# Engineering a nanobody against a sulfur carrier protein

The starting design was a 121-residue nanobody set against the sulfur carrier subunit of Acetobacter molybdopterin synthase. None of these binders was made or tested; all structures and binding effects are predictions.

Target sequence: MSADVTVLYFAALRERMGRSRDILTLSENTRTVGALLMERRKVDPTLDAALSGPGTLRVAVNRQLSDLSAPVQAGDEVAVFPPMTGG

Starting nanobody: EVQLVESGGGLVQPGGSLRLSCAASGFTLSDNVLIGWVRRAPGKGEELVAYIWSGSGPTDYADSVKGRFTISADISKNTAYLQMNSLRVEDTAVYYCAKGPSADDDVDEHWGQGTLVTVSS

The two are predicted to dock like this:
Amino acid sequence: MSADVTVLYFAALRERMGRSRDILTLSENTRTVGALLMERRKVDPTLDAALSGPGTLRVAVNRQLSDLSAPVQAGDEVAVFPPMTGG
Amino acid sequence: EVQLVESGGGLVQPGGSLRLSCAASGFTLSDNVLIGWVRRAPGKGEELVAYIWSGSGPTDYADSVKGRFTISADISKNTAYLQMNSLRVEDTAVYYCAKGPSADDDVDEHWGQGTLVTVSS
Repeated sequence: MSADVTVLYFAALRERMGRSRDILTLSENTRTVGALLMERRKVDPTLDAALSGPGTLRVAVNRQLSDLSAPVQAGDEVAVFPPMTGG
Repeated sequence: EVQLVESGGGLVQPGGSLRLSCAASGFTLSDNVLIGWVRRAPGKGEELVAYIWSGSGPTDYADSVKGRFTISADISKNTAYLQMNSLRVEDTAVYYCAKGPSADDDVDEHWGQGTLVTVSS
């Protein structure tokens, strides 16, 4: 049984991604939001481009505003928002 | 079925104020959903200007509107609001209310039809 996290994209990120979500598999080395996203960015150039640029990336874990150091567990929902600086 | 209906847009002079409303149906704001206000100016991409987690309450704002705009939600009316003060010509845009995706829903965002805000002398 794989340990999966649902990553959801909102607004401009959804448009840039061309999809509303990804199902990402946790590993021993991807226990935080930041680590999980960083590992996927290495193999997904669309995600890498969408998360690049100016501004602070904002995230929510299970509908609670958080940051990239937040822990993630199997079954968690991680929402990723566009940067709030500039368009 | 999820629906969002924006209202409250119009023509206003610089320095003026408007209050936008976003009436929700097909879901309830008591379920702690993400509601955002997104604007699109002519010839520009979209900008997320404010959001709120309707149940728990956290909010955030784009730097361009911080201190001037206030997002809120009224659970009893199932309606979110954007109070826009000290409006500037640069705030001219079509403003959309959007419900964010969740793992429990069909994962698409839901958007209203938009309401036009024009800030001009």

Numbering runs sequentially along each chain, without an antibody scheme. The binder's Leu34, Leu48, Tyr51, Trp53 and Ala98 covered a hydrophobic patch around target Phe10, Phe81 and Met84. Its second binding loop, CDR2, lay by target Arg63 and Leu65, while CDR3 reached target Arg14, Arg21 and Glu77. Each round modified the best design so far, called the baseline.

## Round 1: P58S

In the model, P58S rendered the binder stickier toward the target, and it was kept. Pro58 in CDR2 had rested against target Leu65, which serine only grazed. Elsewhere, CDR3 gained two backbone hydrogen bonds to target Arg21, so removing the rigid proline may have let the binder settle differently.

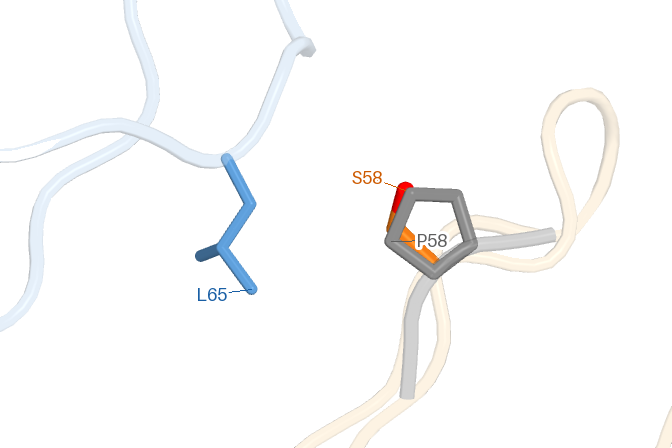
P58S beside target Leu65, with the old side chain gray, the new one orange and target residues blue. Dashes in these pictures mark polar contacts in a single prediction; some don't hold up in repeat predictions, and the text doesn't count them.

## Round 2: Y51W, W53F and D108E

In silico, this variant's affinity improved greatly, and all three substitutions entered the baseline. Trp51 offered a larger ring to the same target residues, Leu65, Phe81 and Met84. Phe53 retained target Ala60 and Arg63 but released Ala79 and Phe81, while Glu108 gave up aspartate's bonds to target Arg14 and Ser20. Rebalancing the aromatics plausibly improved CDR2's fit, although no substitution was isolated.

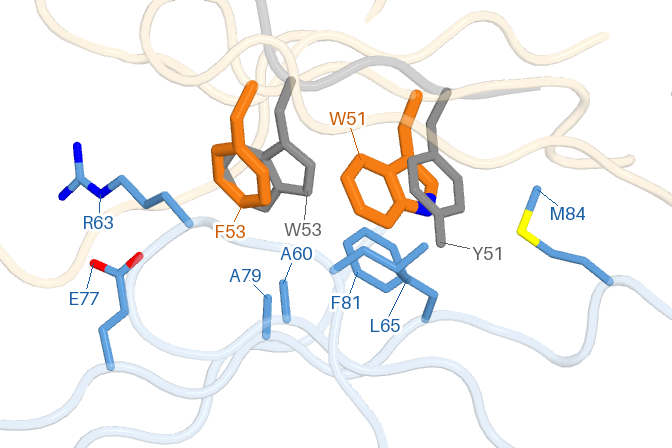
Y51W and W53F among target Ala60, Arg63, Leu65, Phe81 and Met84.

## Round 3: T59S and E109S

Compared with the baseline, this pair produced looser predicted binding and was dropped. Position 59 stayed marginal to the interface. Glu109 in CDR3 had lain against target Phe10 and Arg14 and hydrogen-bonded to the backbone of Ala11; serine was probably too short to do either.

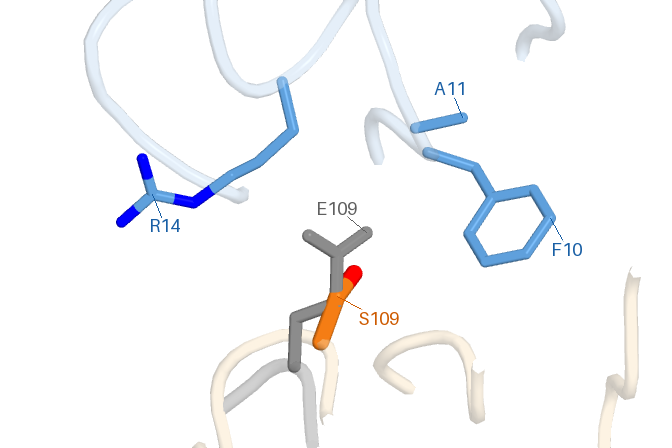
E109S near target Phe10, Ala11 and Arg14.

## Round 4: D31W, W51I and G100F

These substitutions made the modelled binder less sticky and were discarded. Ile51 reached only target Phe81, losing Leu65 and Met84, and CDR1 residues 31 and 32 lost their backbone hydrogen bonds to target Arg63. New packing between Phe100 and target Phe10 and Ala11 apparently could not compensate.

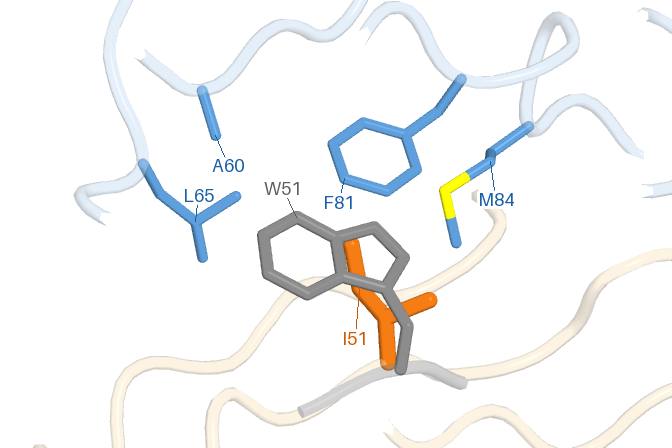
W51I beside target Leu65, Phe81 and Met84.

## Round 5: P101F

The P101F variant's computed affinity declined sharply, so the baseline stood. In CDR3, phenylalanine kept proline's contact with target Leu8 and exchanged Ser20 for Arg21. Binder Glu46 and Ala98 lost hold of target Ala12 and Phe10, respectively, suggesting that the bulky ring displaced other parts of the interface.

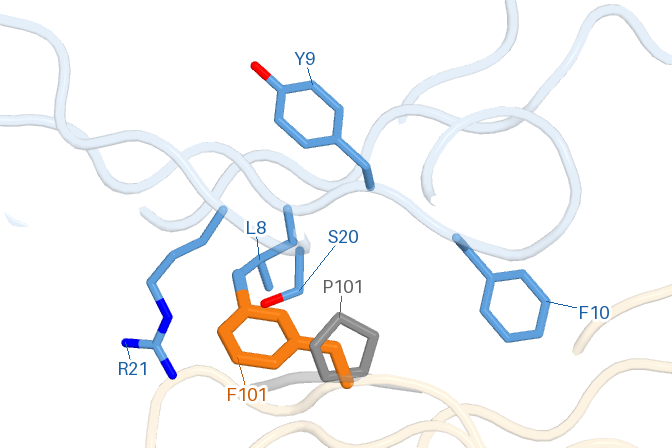
P101F near target Leu8, Ser20 and Arg21.

## Round 6: S58Q

S58Q gave much looser predicted binding and was rejected. Baseline Ser58 by now nestled against target Gln64 and hydrogen-bonded to the Leu65 backbone. Glutamine preserved both interactions, but binder Leu48 lost target Phe81 and Met84. The longer side chain may have shifted the binder on the hydrophobic patch.

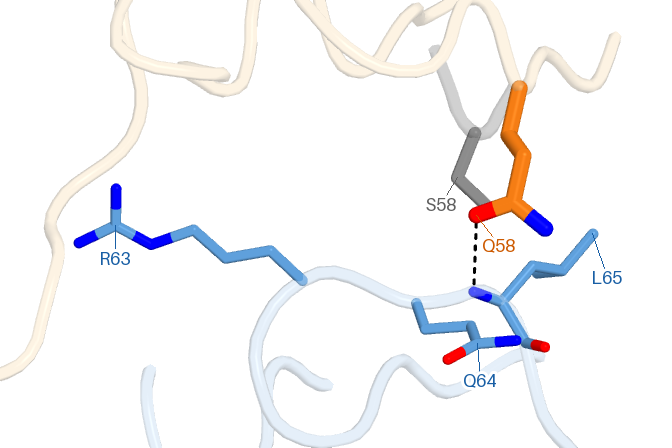
S58Q beside target Arg63, Gln64 and Leu65.

## Round 7: L34V, S102D and A103T

In the model, this trio left the binder far less sticky, and it was set aside. Val34 still met target Phe10 and Phe81, and position 102 remained peripheral. Thr103 lost alanine's backbone hydrogen bond to target Glu77. Its branched side chain, or the added charge at 102, may have disturbed CDR3.

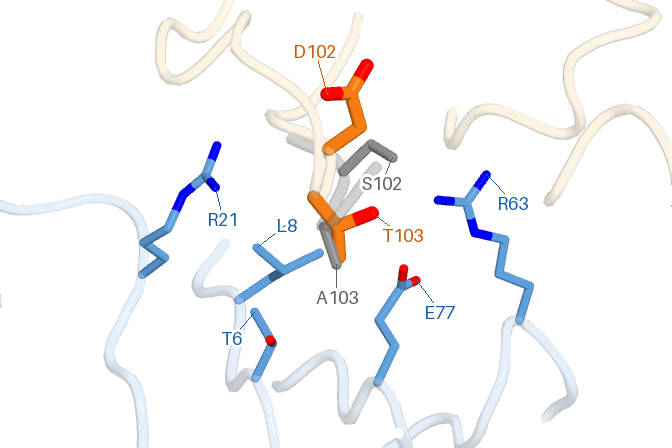
S102D and A103T near target Thr6, Arg21, Arg63 and Glu77.

## Round 8: S58D

In silico, the S58D variant's affinity fell far below the baseline, so serine stayed. Aspartate kept the hydrogen bond to target Leu65 but lost the Gln64 contact, and binder Leu48 again parted from target Phe81. The hydrogen bond alone seemed insufficient; this position appeared to prefer a small, uncharged residue.

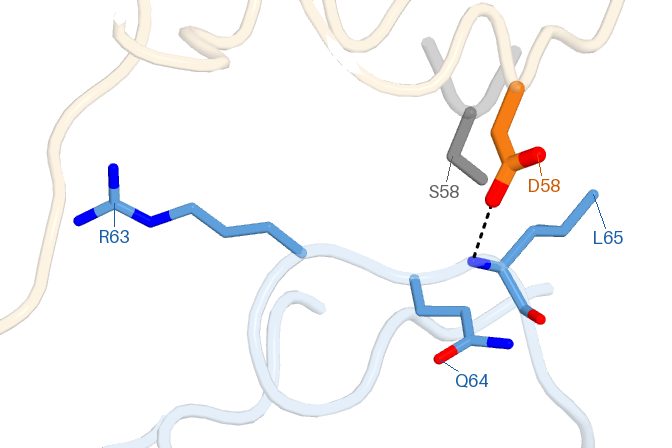
S58D beside target Arg63, Gln64 and Leu65.

## Round 9: L34Y, A50F and E109R

This combination produced far looser predicted binding and was abandoned. The binder could not be placed reliably, leaving its contacts unknown. Arg109 may have repelled target Arg14, while the new rings at 34 and 50 could have crowded the hydrophobic patch or the nanobody's own core.

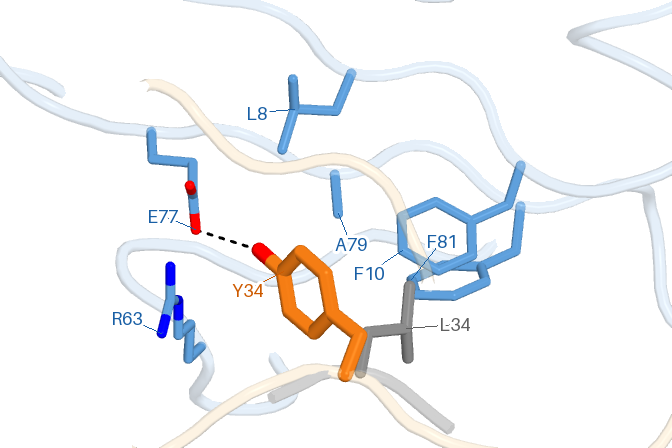
L34Y near target Phe10 and Phe81.

## Round 10: S54T and P101Q

Together, these substitutions rendered the modelled binder stickier and formed the new baseline. Position 54 had no lasting target contact before or after. Gln101 lay against target Leu8 and Arg21 and hydrogen-bonded to Ser20 and Arg21, which proline's side chain cannot do. That made it the likelier contributor, though neither substitution was tried alone.

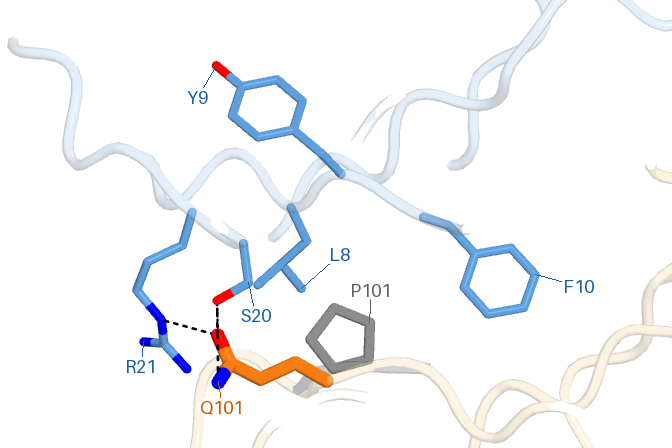
P101Q near target Leu8, Ser20 and Arg21.

## Round 11: F53M and A98F

Computed affinity dropped steeply for this pair, which was not retained. No dependable binding geometry emerged. Binder Ala98 had sat directly against target Phe10, perhaps leaving no room for a ring, and methionine removed the flat surface that Phe53 had presented to target Ala60 and Arg63.

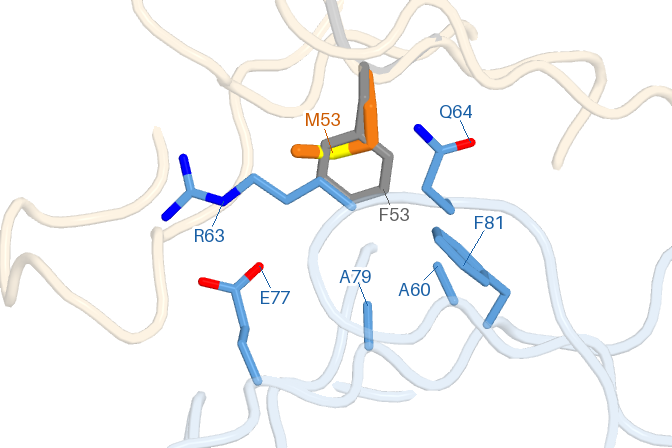
F53M, laid onto the earlier design's pose, near target Ala60 and Arg63.

## Round 12: W51Y and A103D

Against the baseline, these substitutions gave much looser predicted binding and were discarded. The complex was too uncertain to interpret. Tyrosine shrank the ring covering target Leu65, Phe81 and Met84, while Asp103 introduced negative charge where alanine had touched target Glu77, making repulsion plausible.

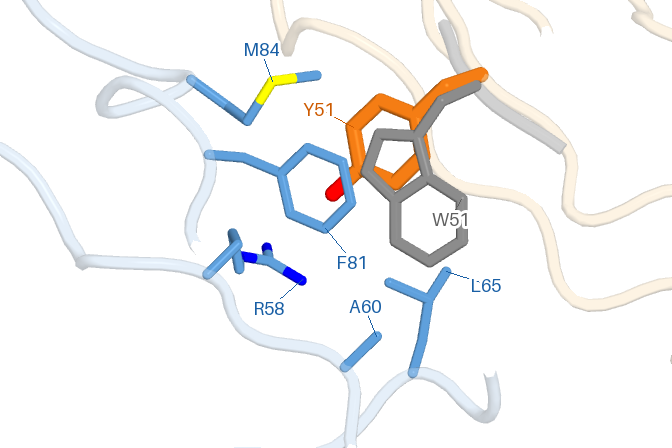
W51Y beside target Leu65, Phe81 and Met84.

## Round 13: T59Y and E109V

In the model, this pair made the binder far less sticky, and the baseline held. Tyr59, like threonine, only brushed target Leu65. Valine forfeited Glu109's salt bridge to target Arg14, hydrogen bond to Ala11 and packing against Phe10. As in round 3, losing the long acidic side chain was the probable cause.

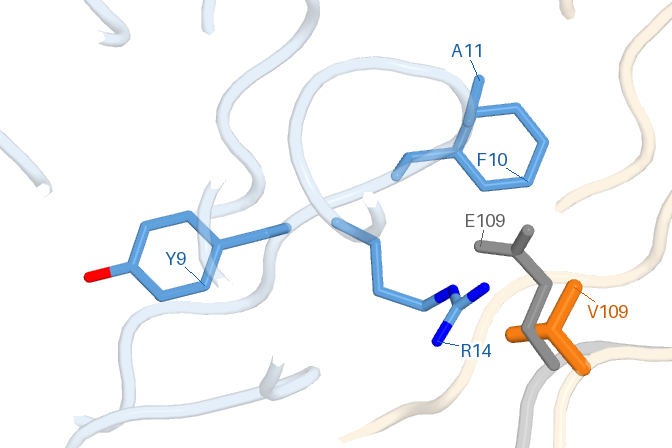
E109V near target Phe10, Ala11 and Arg14.

## Round 14: S56G and S58P

In silico, this variant's affinity declined, and it was dropped. Pro58 touched target Arg63, Gln64 and Leu65, but the hydrogen bonds from binder Ser56 and Ser58 to the target backbone disappeared. Broader packing apparently did not replace the two hydroxyl groups.

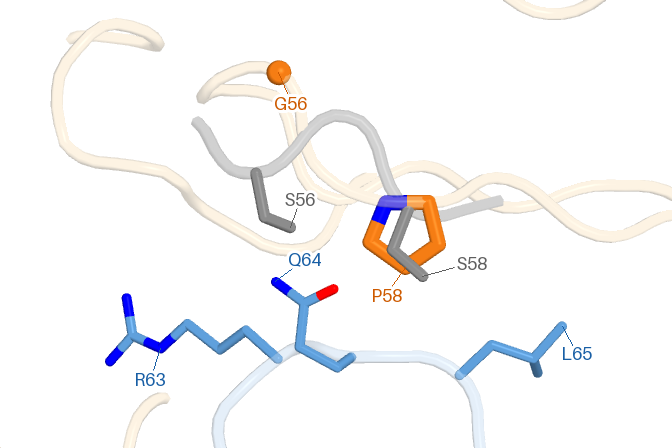
S56G and S58P beside target Arg63, Gln64 and Leu65.

## Round 15: L34V and A103D

This pair produced far looser predicted binding and was rejected. The model found no trustworthy placement. Val34 had still allowed one in round 7, whereas both Asp103 variants lacked one, again suggesting, without proving, a conflict with target Glu77.

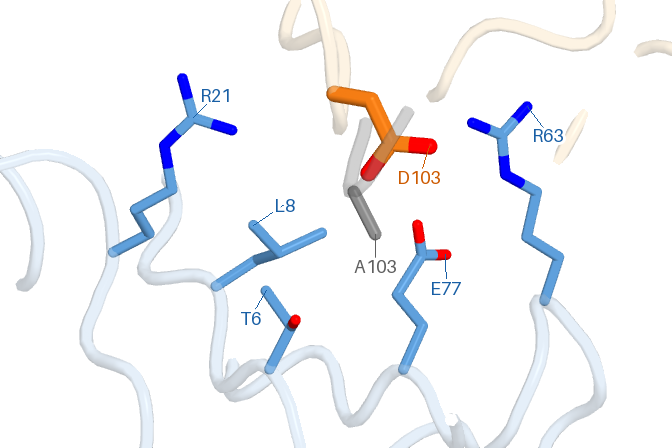
A103D near target Thr6, Arg21 and Glu77.

## Round 16: F53E, S56R and E109R

These substitutions left the modelled binder far less sticky and were not kept. Its position was again uncertain, so only the old contacts offered clues. Glu53 removed a ring from beside target Ala60, while Arg56 and Arg109 may have faced like charges at target Arg63 and Arg14.

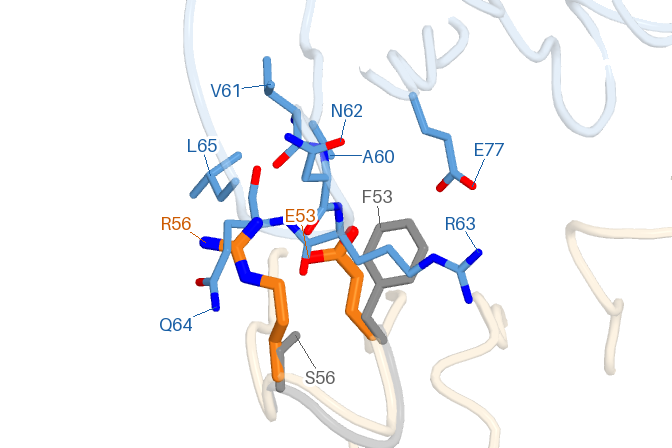
F53E and S56R, laid onto the earlier design's pose, near target Ala60, Arg63 and Gln64.

## The final design and the target's preferences

The best design carried Y51W, W53F, S54T, P58S, P101Q and D108E, and was predicted to bind far better than the starting nanobody.

Final sequence: EVQLVESGGGLVQPGGSLRLSCAASGFTLSDNVLIGWVRRAPGKGEELVAWIFTGSGSTDYADSVKGRFTISADISKNTAYLQMNSLRVEDTAVYYCAKGQSADDDVEEHWGQGTLVTVSS

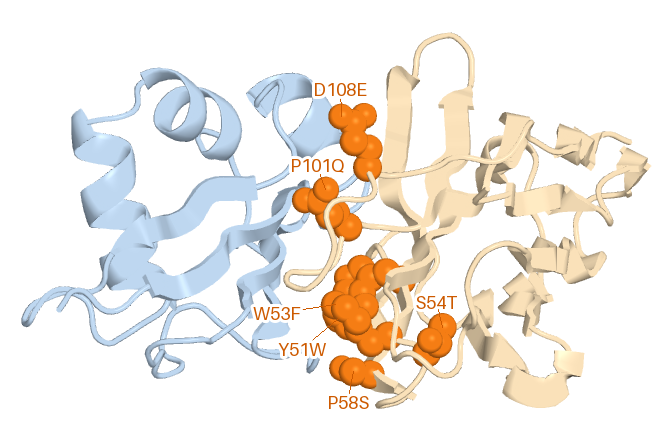
The final complex, with the target pale blue, the binder pale orange and side chains that differ from the start as orange spheres.

The predictions favored hydrophobic cover over target Phe10, Phe81 and Met84, supplied by binder Leu34, Leu48, a broad Trp51 and a small Ala98, with Phe53 against neighboring target Ala60 and Arg63. Around that center they favored polar side chains of suitable length: serines at 56 and 58 for the target backbone at Arg63 and Leu65, glutamine at 101 for target Ser20 and Arg21, and glutamate at 109 for target Ala11 and Arg14.

The clearest things to avoid, each modelled alone, were glutamine or aspartate at binder position 58 and phenylalanine at 101. Less directly, combined substitutions argued against shrinking Trp51, enlarging Ala98, replacing Glu109, or putting an acid at 103 beside target Glu77.